# Nanobody mutations against a stress-response A/B barrel protein

The target was the stress-response A/B barrel domain-containing protein.

Target sequence, possibly a single domain: MIKHIVMWNLAGDTPESNRQACLLLKALFEGLAGRIPGLLKIEVGVDISRIDYACDVVLYSEFDSNEALAAYATHPEHLRVRRELADSRIARHQVDYAVP

Starting nanobody, numbered sequentially along the chain: ELQLVESGGGLVQAGGSLTVSCAASGFLFVIYRMGWSRQAPGKERELVAAIGYFGIADYADTVKGRFTISRDNAKNTLYLQMNSLKPEDTAMYYCAAKELAGGSLDILEADYWGQGTQVTVSG

Predicted structure:
């Protein structure tokens, strides 16, 4: 099983516009549940700390294999999510790791 | 609950221009893909245009280059600028909203619909 964890900062000149971008990203990615082969779990968290070094959102996901994770990258449903987000993701940090 | 009210329809000569608008009320406007569909008498409802929160738009081939969809997220308002109108554009125009988390982004499967505004193009 693979854990795919991604953190982003999102565009937004005000706290309100940033929060709207976070809510959109959460809705789009969580909507992939049951639509991506080998996707076992998906959750988006919106940061509550708002400290200087915190990211805005975290994607937490679990895939049954490396092959499922690789296929996800080009899956049409994932590509639609990316298209809807346009260029709103302005910083990205990621850890992928295997668990038994 | 999201409520949608269209306005701006009317009679226009072929080759003319018209803007229709849709006022949305409710919360979480950000999570909806907004769009316009139309239905002429005796025909099935068809997609005209759709737009996401960040302005990513799609158009039916029959209106590409002539129609422009836009949304004002601060005012919760959707617009359709229609140029170079043809008699074939005569229809009832419906505002629609589809929640993005629901998978399908097909505006014809929208969760919410307005009452429609009539656009009539005379030759």
């Amino acid at each position: 099983m693979i854990k795919h964890i991604v953190m982003w900062n999102l565009a937004g000149d005000t706290p309100e516009s940033n929060r709207q971008a976070c809510l959109l990203l959460k809705a789009l990615f969580e909507g992939l549940a049951g639509r991506i082969p080998g996707l076992l779990k998906i959750e988006v968290g919106v940061d509550i700390s708002r400290i200087d070094y915190a990211c805005d959102v975290v994607l937490y996901s679990e895939f049954d294999s490396n092959e499922a994770l690789a296929a996800y990258a080009t899956h049409p449903e994932h590509l639609r999510v990316r298209r809807e987000l346009a260029d709103s993701r302005i910083a990205r940090h990621q850890v992928d790791y295997a668990v038994p | 609950e999201l409520q949608l009210v269209e306005s701006g329809g009317g009679l226009v000569q072929a080759g003319g221009s018209l803007t229709v608008s849709c006022a949305a009320s409710g919360f979480l406007f950000v999570i909806y893909r907004m769009g316009w569909s139309r239905q002429a008498p005796g025909k099935e409802r068809e997609l005209v245009a759709a737009i996401g929160y960040f302005g990513i738009a799609d158009y039916a081939d029959t209106v590409k280059g002539r129609f422009t969809i836009s949304r004002d997220n601060a005012k919760n308002t959707l617009y359709l600028q229609m140029n170079s109108l043809k008699p074939e554009d005569t229809a009832m125009y419906y505002c629609a909203a589809k929640e993005l988390a629901g998978g399908s982004l097909d505006i014809l499967e929208a969760d919410y619909w307005g009452q429609g505004t009539q656009v009539t193009v005379s030759g």

All structures and binding effects described here were predicted, not measured, and may be mistaken.

## Variant 1: I31L

The I31L mutation in the binder's CDR1 came out ahead of the starting design in the prediction and was carried forward. Isoleucine had rested against target A27, whereas leucine lightly brushed L23, L24 and A27 on the same helix. Leucine branches farther from the backbone and may have suited this hydrophobic patch better, though such faint contacts offered only a partial explanation.

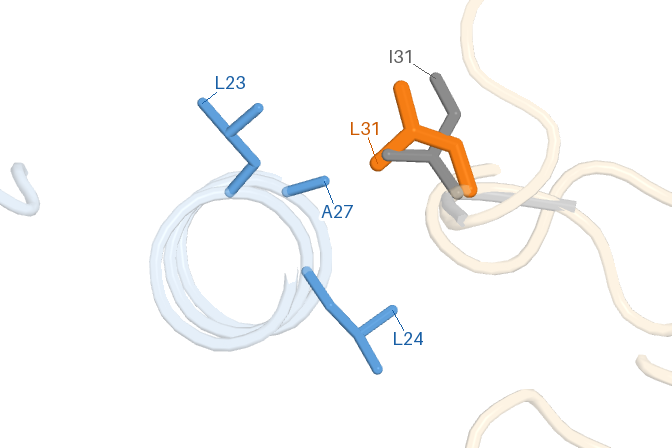
I31L beside target L23, L24 and A27, with the old side chain in gray, the new one in orange and target residues in blue. These views use one predicted model apiece and draw its polar contacts as dashes; the text goes by what most predictions agree on, which may be fewer bonds.

## Variant 2: A101F

With A101F in CDR3, the binder fell behind the best design so far, and alanine was retained. Both side chains lay against target A27, but the variant lost two nearby interactions: the packing of binder L100 against target E84, and the backbone hydrogen bond from binder G103 to target R80. Accommodating the bulky ring probably displaced the loop.

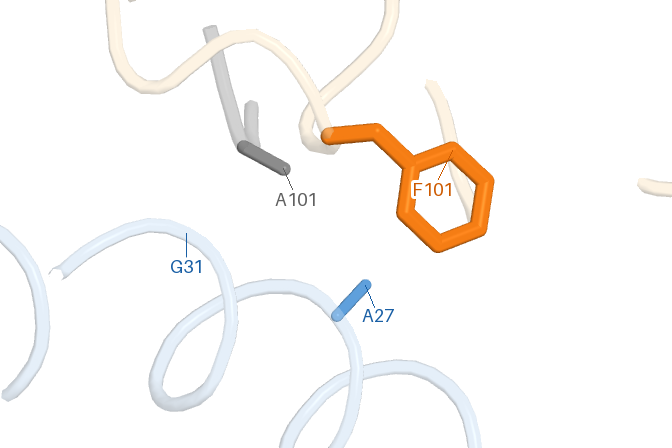
A101F with target A27 and G31.

## Variant 3: L31I and L105T

Reversing the first mutation with L31I while adding L105T in CDR3 left the prediction about level, so the pair was not adopted. Binder I31 returned to its contact with target A27. Binder L105 had lain against target R80 and E84, while the smaller, polar threonine met only R80. The two mutations could each have been neutral, or their effects could have cancelled.

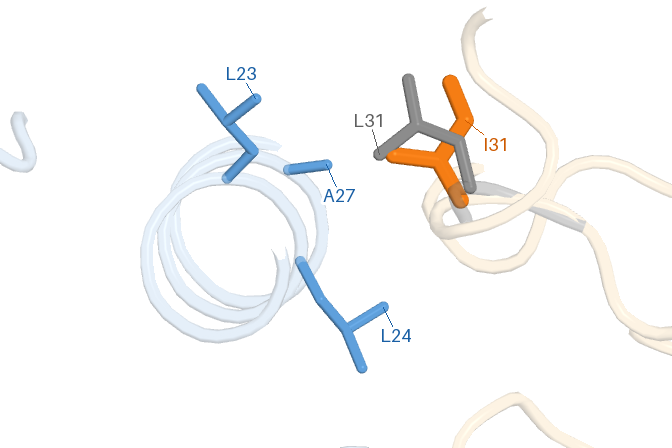
L31I with target L23, L24 and A27.

## Variant 4: I56V and E99Y

Together, I56V in CDR2 and E99Y in CDR3 came out ahead, and both joined I31L in the best design so far. Shortening binder residue 56 preserved its contact with target R83 but gave up A86. Binder E99 had had no consistent partner on the target, and the tyrosine just reached A27. An uncharged aromatic side chain may have been a better neighbour for that nonpolar part of the helix, but this variant could not separate the two mutations.

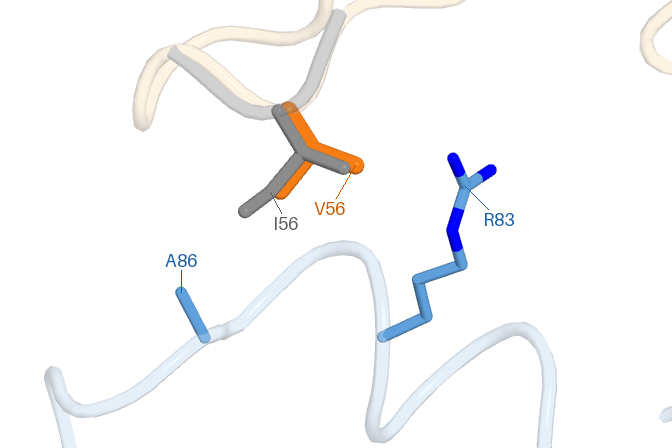
I56V with target R83 and A86.

## Variant 5: G102S

G102S in CDR3 made little difference to the prediction, and glycine stayed. In the best design so far, the glycine only grazed R35 in a target loop, while serine formed a backbone hydrogen bond to it. Glycine had made such a bond in the starting design, which suggested that the interaction needed no serine side chain.

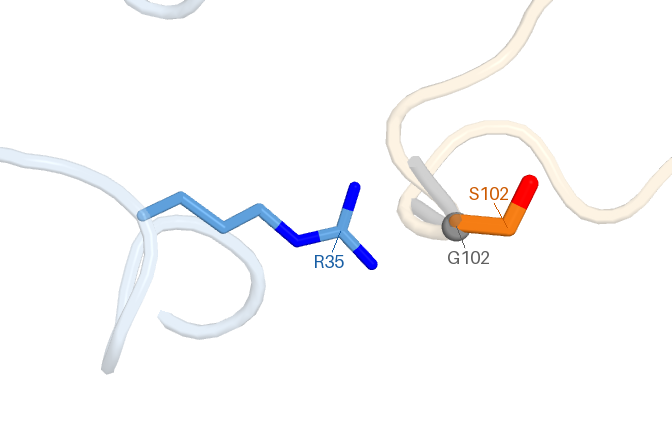
G102S with target R35.

## Variant 6: D58Q

The CDR2 mutation D58Q came out behind and was dropped. Aspartate had formed a salt bridge with target R83, whereas neutral glutamine found no lasting contact. Binder V56 also lost its packing against R83, and binder R33 was no longer close to that like charge. The aspartate's negative charge thus seemed to hold the target arginine against CDR2, a role that a polar amide did not fill.

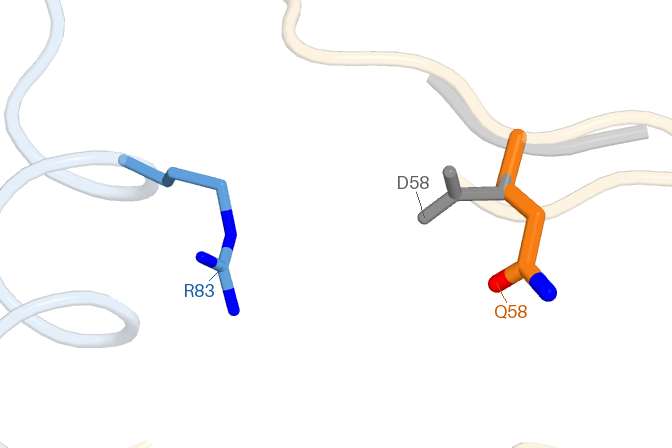
D58Q with target R83.

## Variant 7: F54R

F54R in CDR2 put the binder far behind in the prediction, so phenylalanine was kept. Its ring had nestled among target A21, L24, L85 and S88, spanning two helices and an adjoining loop. The arginine variant could not be placed reliably on the target, leaving its contacts unknown. A likely cause was the exchange of a well-fitted ring for a flexible, charged side chain in a mostly hydrophobic pocket.

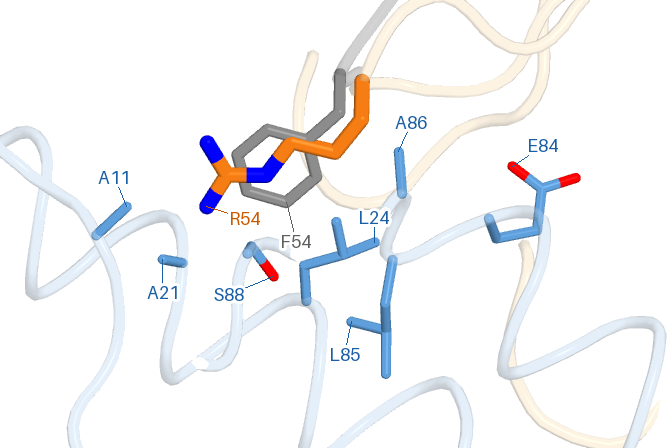
F54R among target residues including A21, L24, L85 and S88.

## Variant 8: A101Q

The variant carrying A101Q in CDR3 trailed the best design so far and was set aside. Glutamine maintained alanine's contact with target A27, but binder L100 lost its packing against target E84, as it had with A101F. That a polar and an aromatic replacement shared this effect pointed to size as the difficulty.

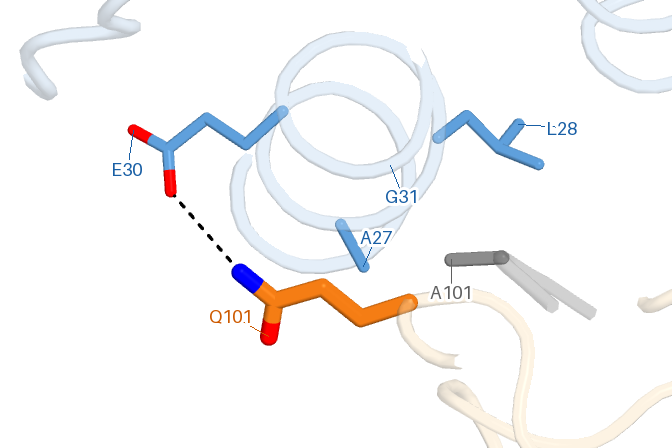
A101Q with target A27, L28, E30 and G31.

## Variant 9: R33M

R33M in CDR1 finished roughly even with the best design so far and was not taken up. Arginine had made a salt bridge with target E84 while sitting near the positive charge of target R83. Methionine had no stable target contact, and binder A101 gained one with target L28. Relief from repulsion and the added packing may have offset the lost salt bridge.

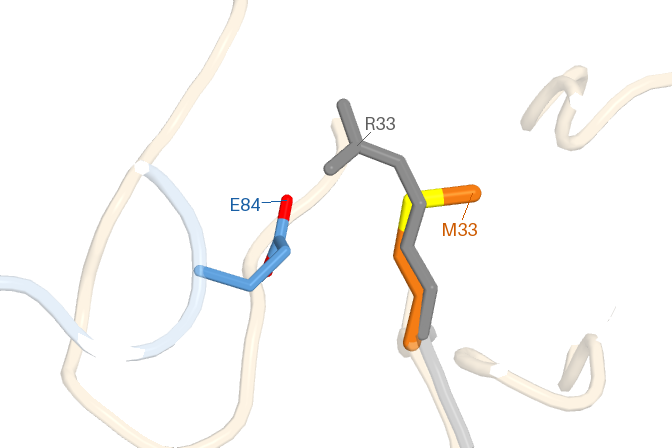
R33M with target E84.

## Variant 10: L31W and G103K

Combining L31W in CDR1 with G103K in CDR3 sent the design far behind, and neither was kept. Binder L31 had skimmed target L23, L24 and A27, and binder G103 had lain just within reach of target R35, E77 and R80. No dependable arrangement of the complex emerged for the variant. Tryptophan may have crowded the helix, or lysine may have restricted the loop while bringing a positive charge near two arginines. Neither mutation could be blamed individually.

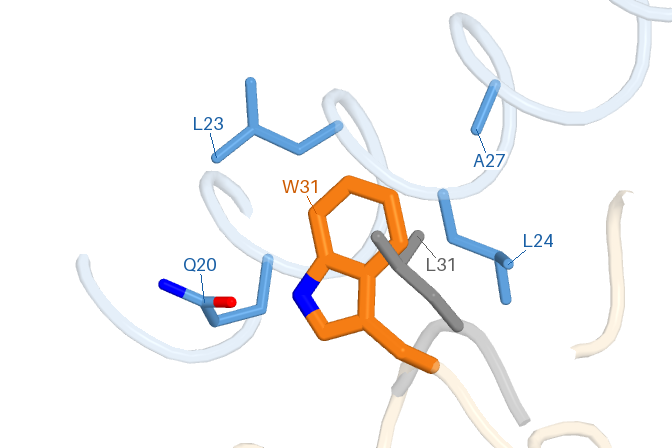
L31W with target Q20, L23, L24 and A27.

## Variant 11: L105T

Made alone, L105T in CDR3 came out ahead in the prediction and was added to I31L, I56V and E99Y. Leucine and threonine both leaned on target R80, so the contacts did not explain the gain. A smaller, polar side chain may simply have suited this charged surface. In hindsight, L31I could have masked a benefit from threonine in variant 3, although the binder then also differed at positions 56 and 99.

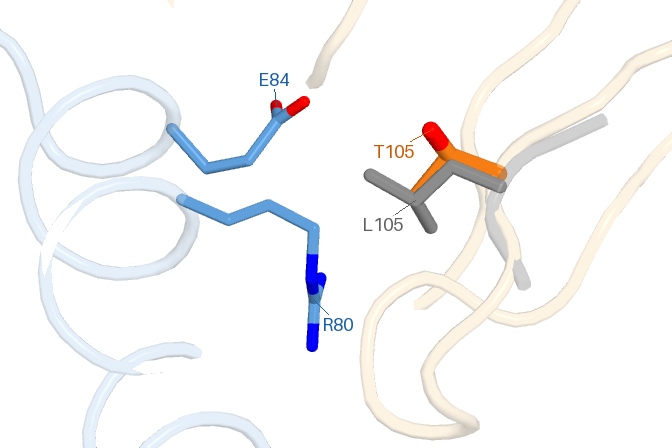
L105T with target R80 and E84.

## Variant 12: V56I

Restoring the original CDR2 residue with V56I produced a near tie, and valine remained. Isoleucine kept the contact with target R83 and recovered the one with A86, to no evident advantage. Since the two residues appeared interchangeable here, E99Y was the likelier source of the gain in variant 4, though it was never tested alone.

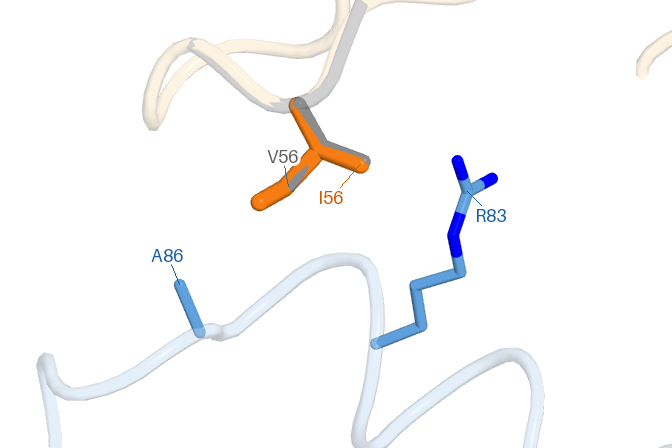
V56I with target R83 and A86.

## Variant 13: G52P

G52P in CDR2 came out far behind and was discarded. Proline, like glycine, made only glancing contact with target E84, and the changes appeared around target R83 instead. That arginine lost its salt bridge with binder D58, its packing with binder V56 and its proximity to binder R33. Proline restricts the backbone far more than glycine does, and it probably bent CDR2 out of the shape that engaged R83.

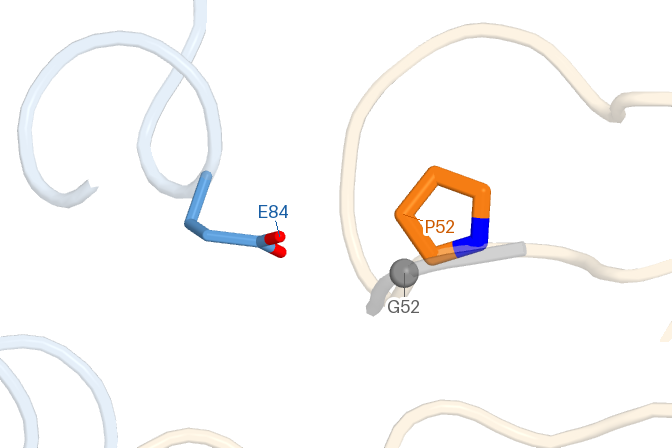
G52P with target E84.

## Variant 14: A101K

The prediction placed the CDR3 mutation A101K far behind the best design so far, which kept its alanine. Lysine retained the contact with target A27 and added one with G31, so the contacts alone did not account for the drop. Its length plausibly crowded the site, and its positive charge may have added a penalty in a loop that bound near target R35 and R80.

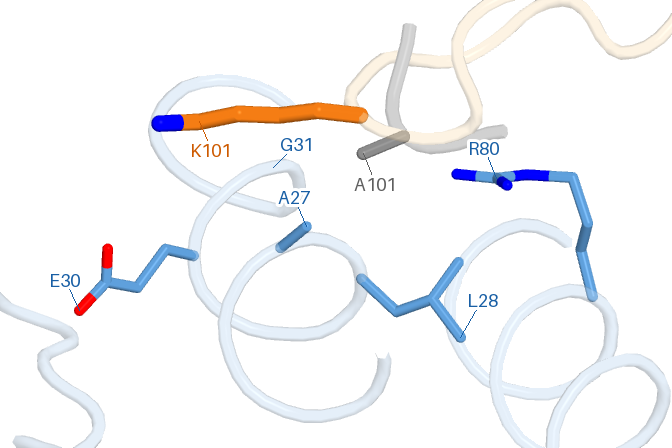
A101K with target A27, L28, E30, G31 and R80.

## Variant 15: A101Q with T105 in place

A101Q, now made in the binder carrying T105, came out behind again and was not retained. Glutamine still met target A27, as alanine had. This time binder L100 gained packing against target L28 but lost its backbone hydrogen bond to target R80. The details differed from variant 8, yet both results suggested that a larger residue at 101 shifted its neighbour unfavorably.

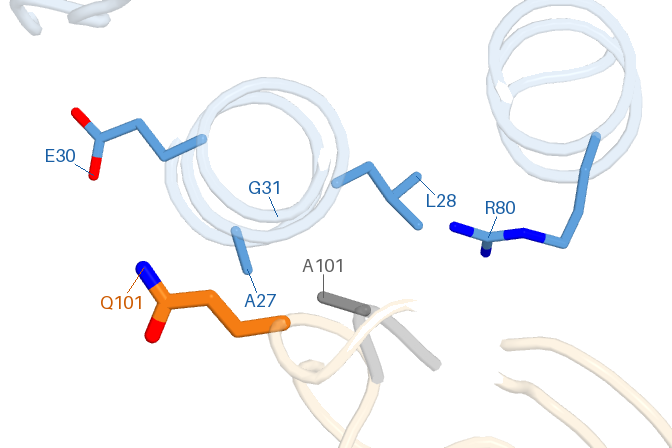
A101Q with target A27, L28, E30, G31 and R80.

## Variant 16: F54Y and A101F

Pairing F54Y in CDR2 with A101F in CDR3 left the binder far behind, and both were rejected. Binder F54 had occupied the pocket formed by target A21, L24, L85 and S88, and binder A101 had sat against target A27. The variant's placement was too uncertain to assign new contacts. Burying tyrosine's hydroxyl may have been costly, but A101F had already been unfavorable in an earlier design, so the share due to F54Y remained unknown.

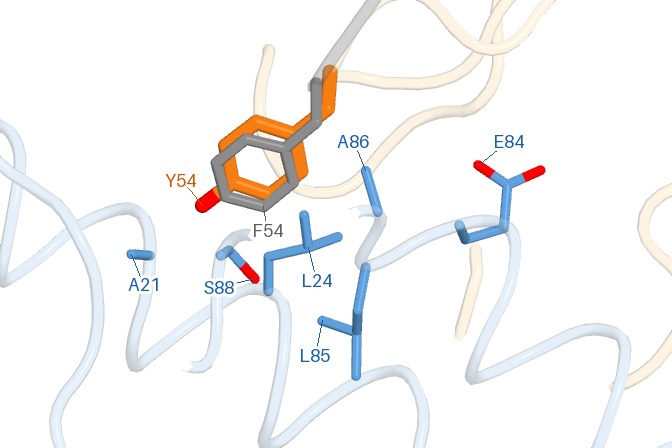
F54Y among target residues including A21, L24, L85 and S88.

## I31L, I56V, E99Y and L105T together

The best design overall was variant 11, which carried these four mutations. It came out far ahead of the starting nanobody in the prediction, with moderate confidence in its modelled interface.

Final sequence: ELQLVESGGGLVQAGGSLTVSCAASGFLFVLYRMGWSRQAPGKERELVAAIGYFGVADYADTVKGRFTISRDNAKNTLYLQMNSLKPEDTAMYYCAAKYLAGGSTDILEADYWGQGTQVTVSG

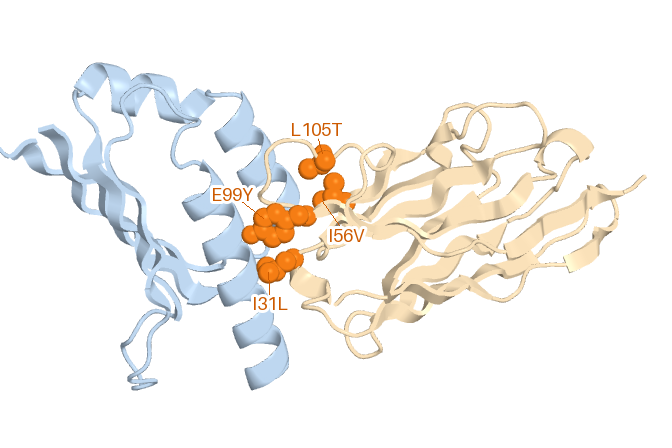
The whole final complex, with the target in pale blue, the binder in pale orange and the side chains changed by I31L, I56V, E99Y and L105T as orange spheres.

## What the predictions favored

On the target's hydrophobic patch, the predictions favored keeping binder F54 in the pocket of A21, L24, L85 and S88. Binder V30 and Y53 also covered target L24, though neither was varied. Leucine was preferred to isoleucine at binder position 31, and tyrosine probably to glutamate at 99, even though neither was a main contact in the final model.

On the target's charged helix, the predictions favored an acidic residue at binder position 58 to pair with R83, supported by either valine or isoleucine at 56. Threonine was preferred to leucine at binder position 105, beside target R80. The salt bridge from binder R33 to target E84 appeared dispensable.

In CDR3, the backbone carried much of the modelled interface, with hydrogen bonds from binder L100 and G103 to target R80 and from binder G102 to target R35. Serine was tolerated at 102, but alanine at 101 led every larger residue tried. The predictions therefore favored a binder that avoided bulk or positive charge at 101, proline at 52, arginine at 54 and loss of the negative charge at 58. L31W, G103K and F54Y also warranted caution, although each fell behind only as part of a pair.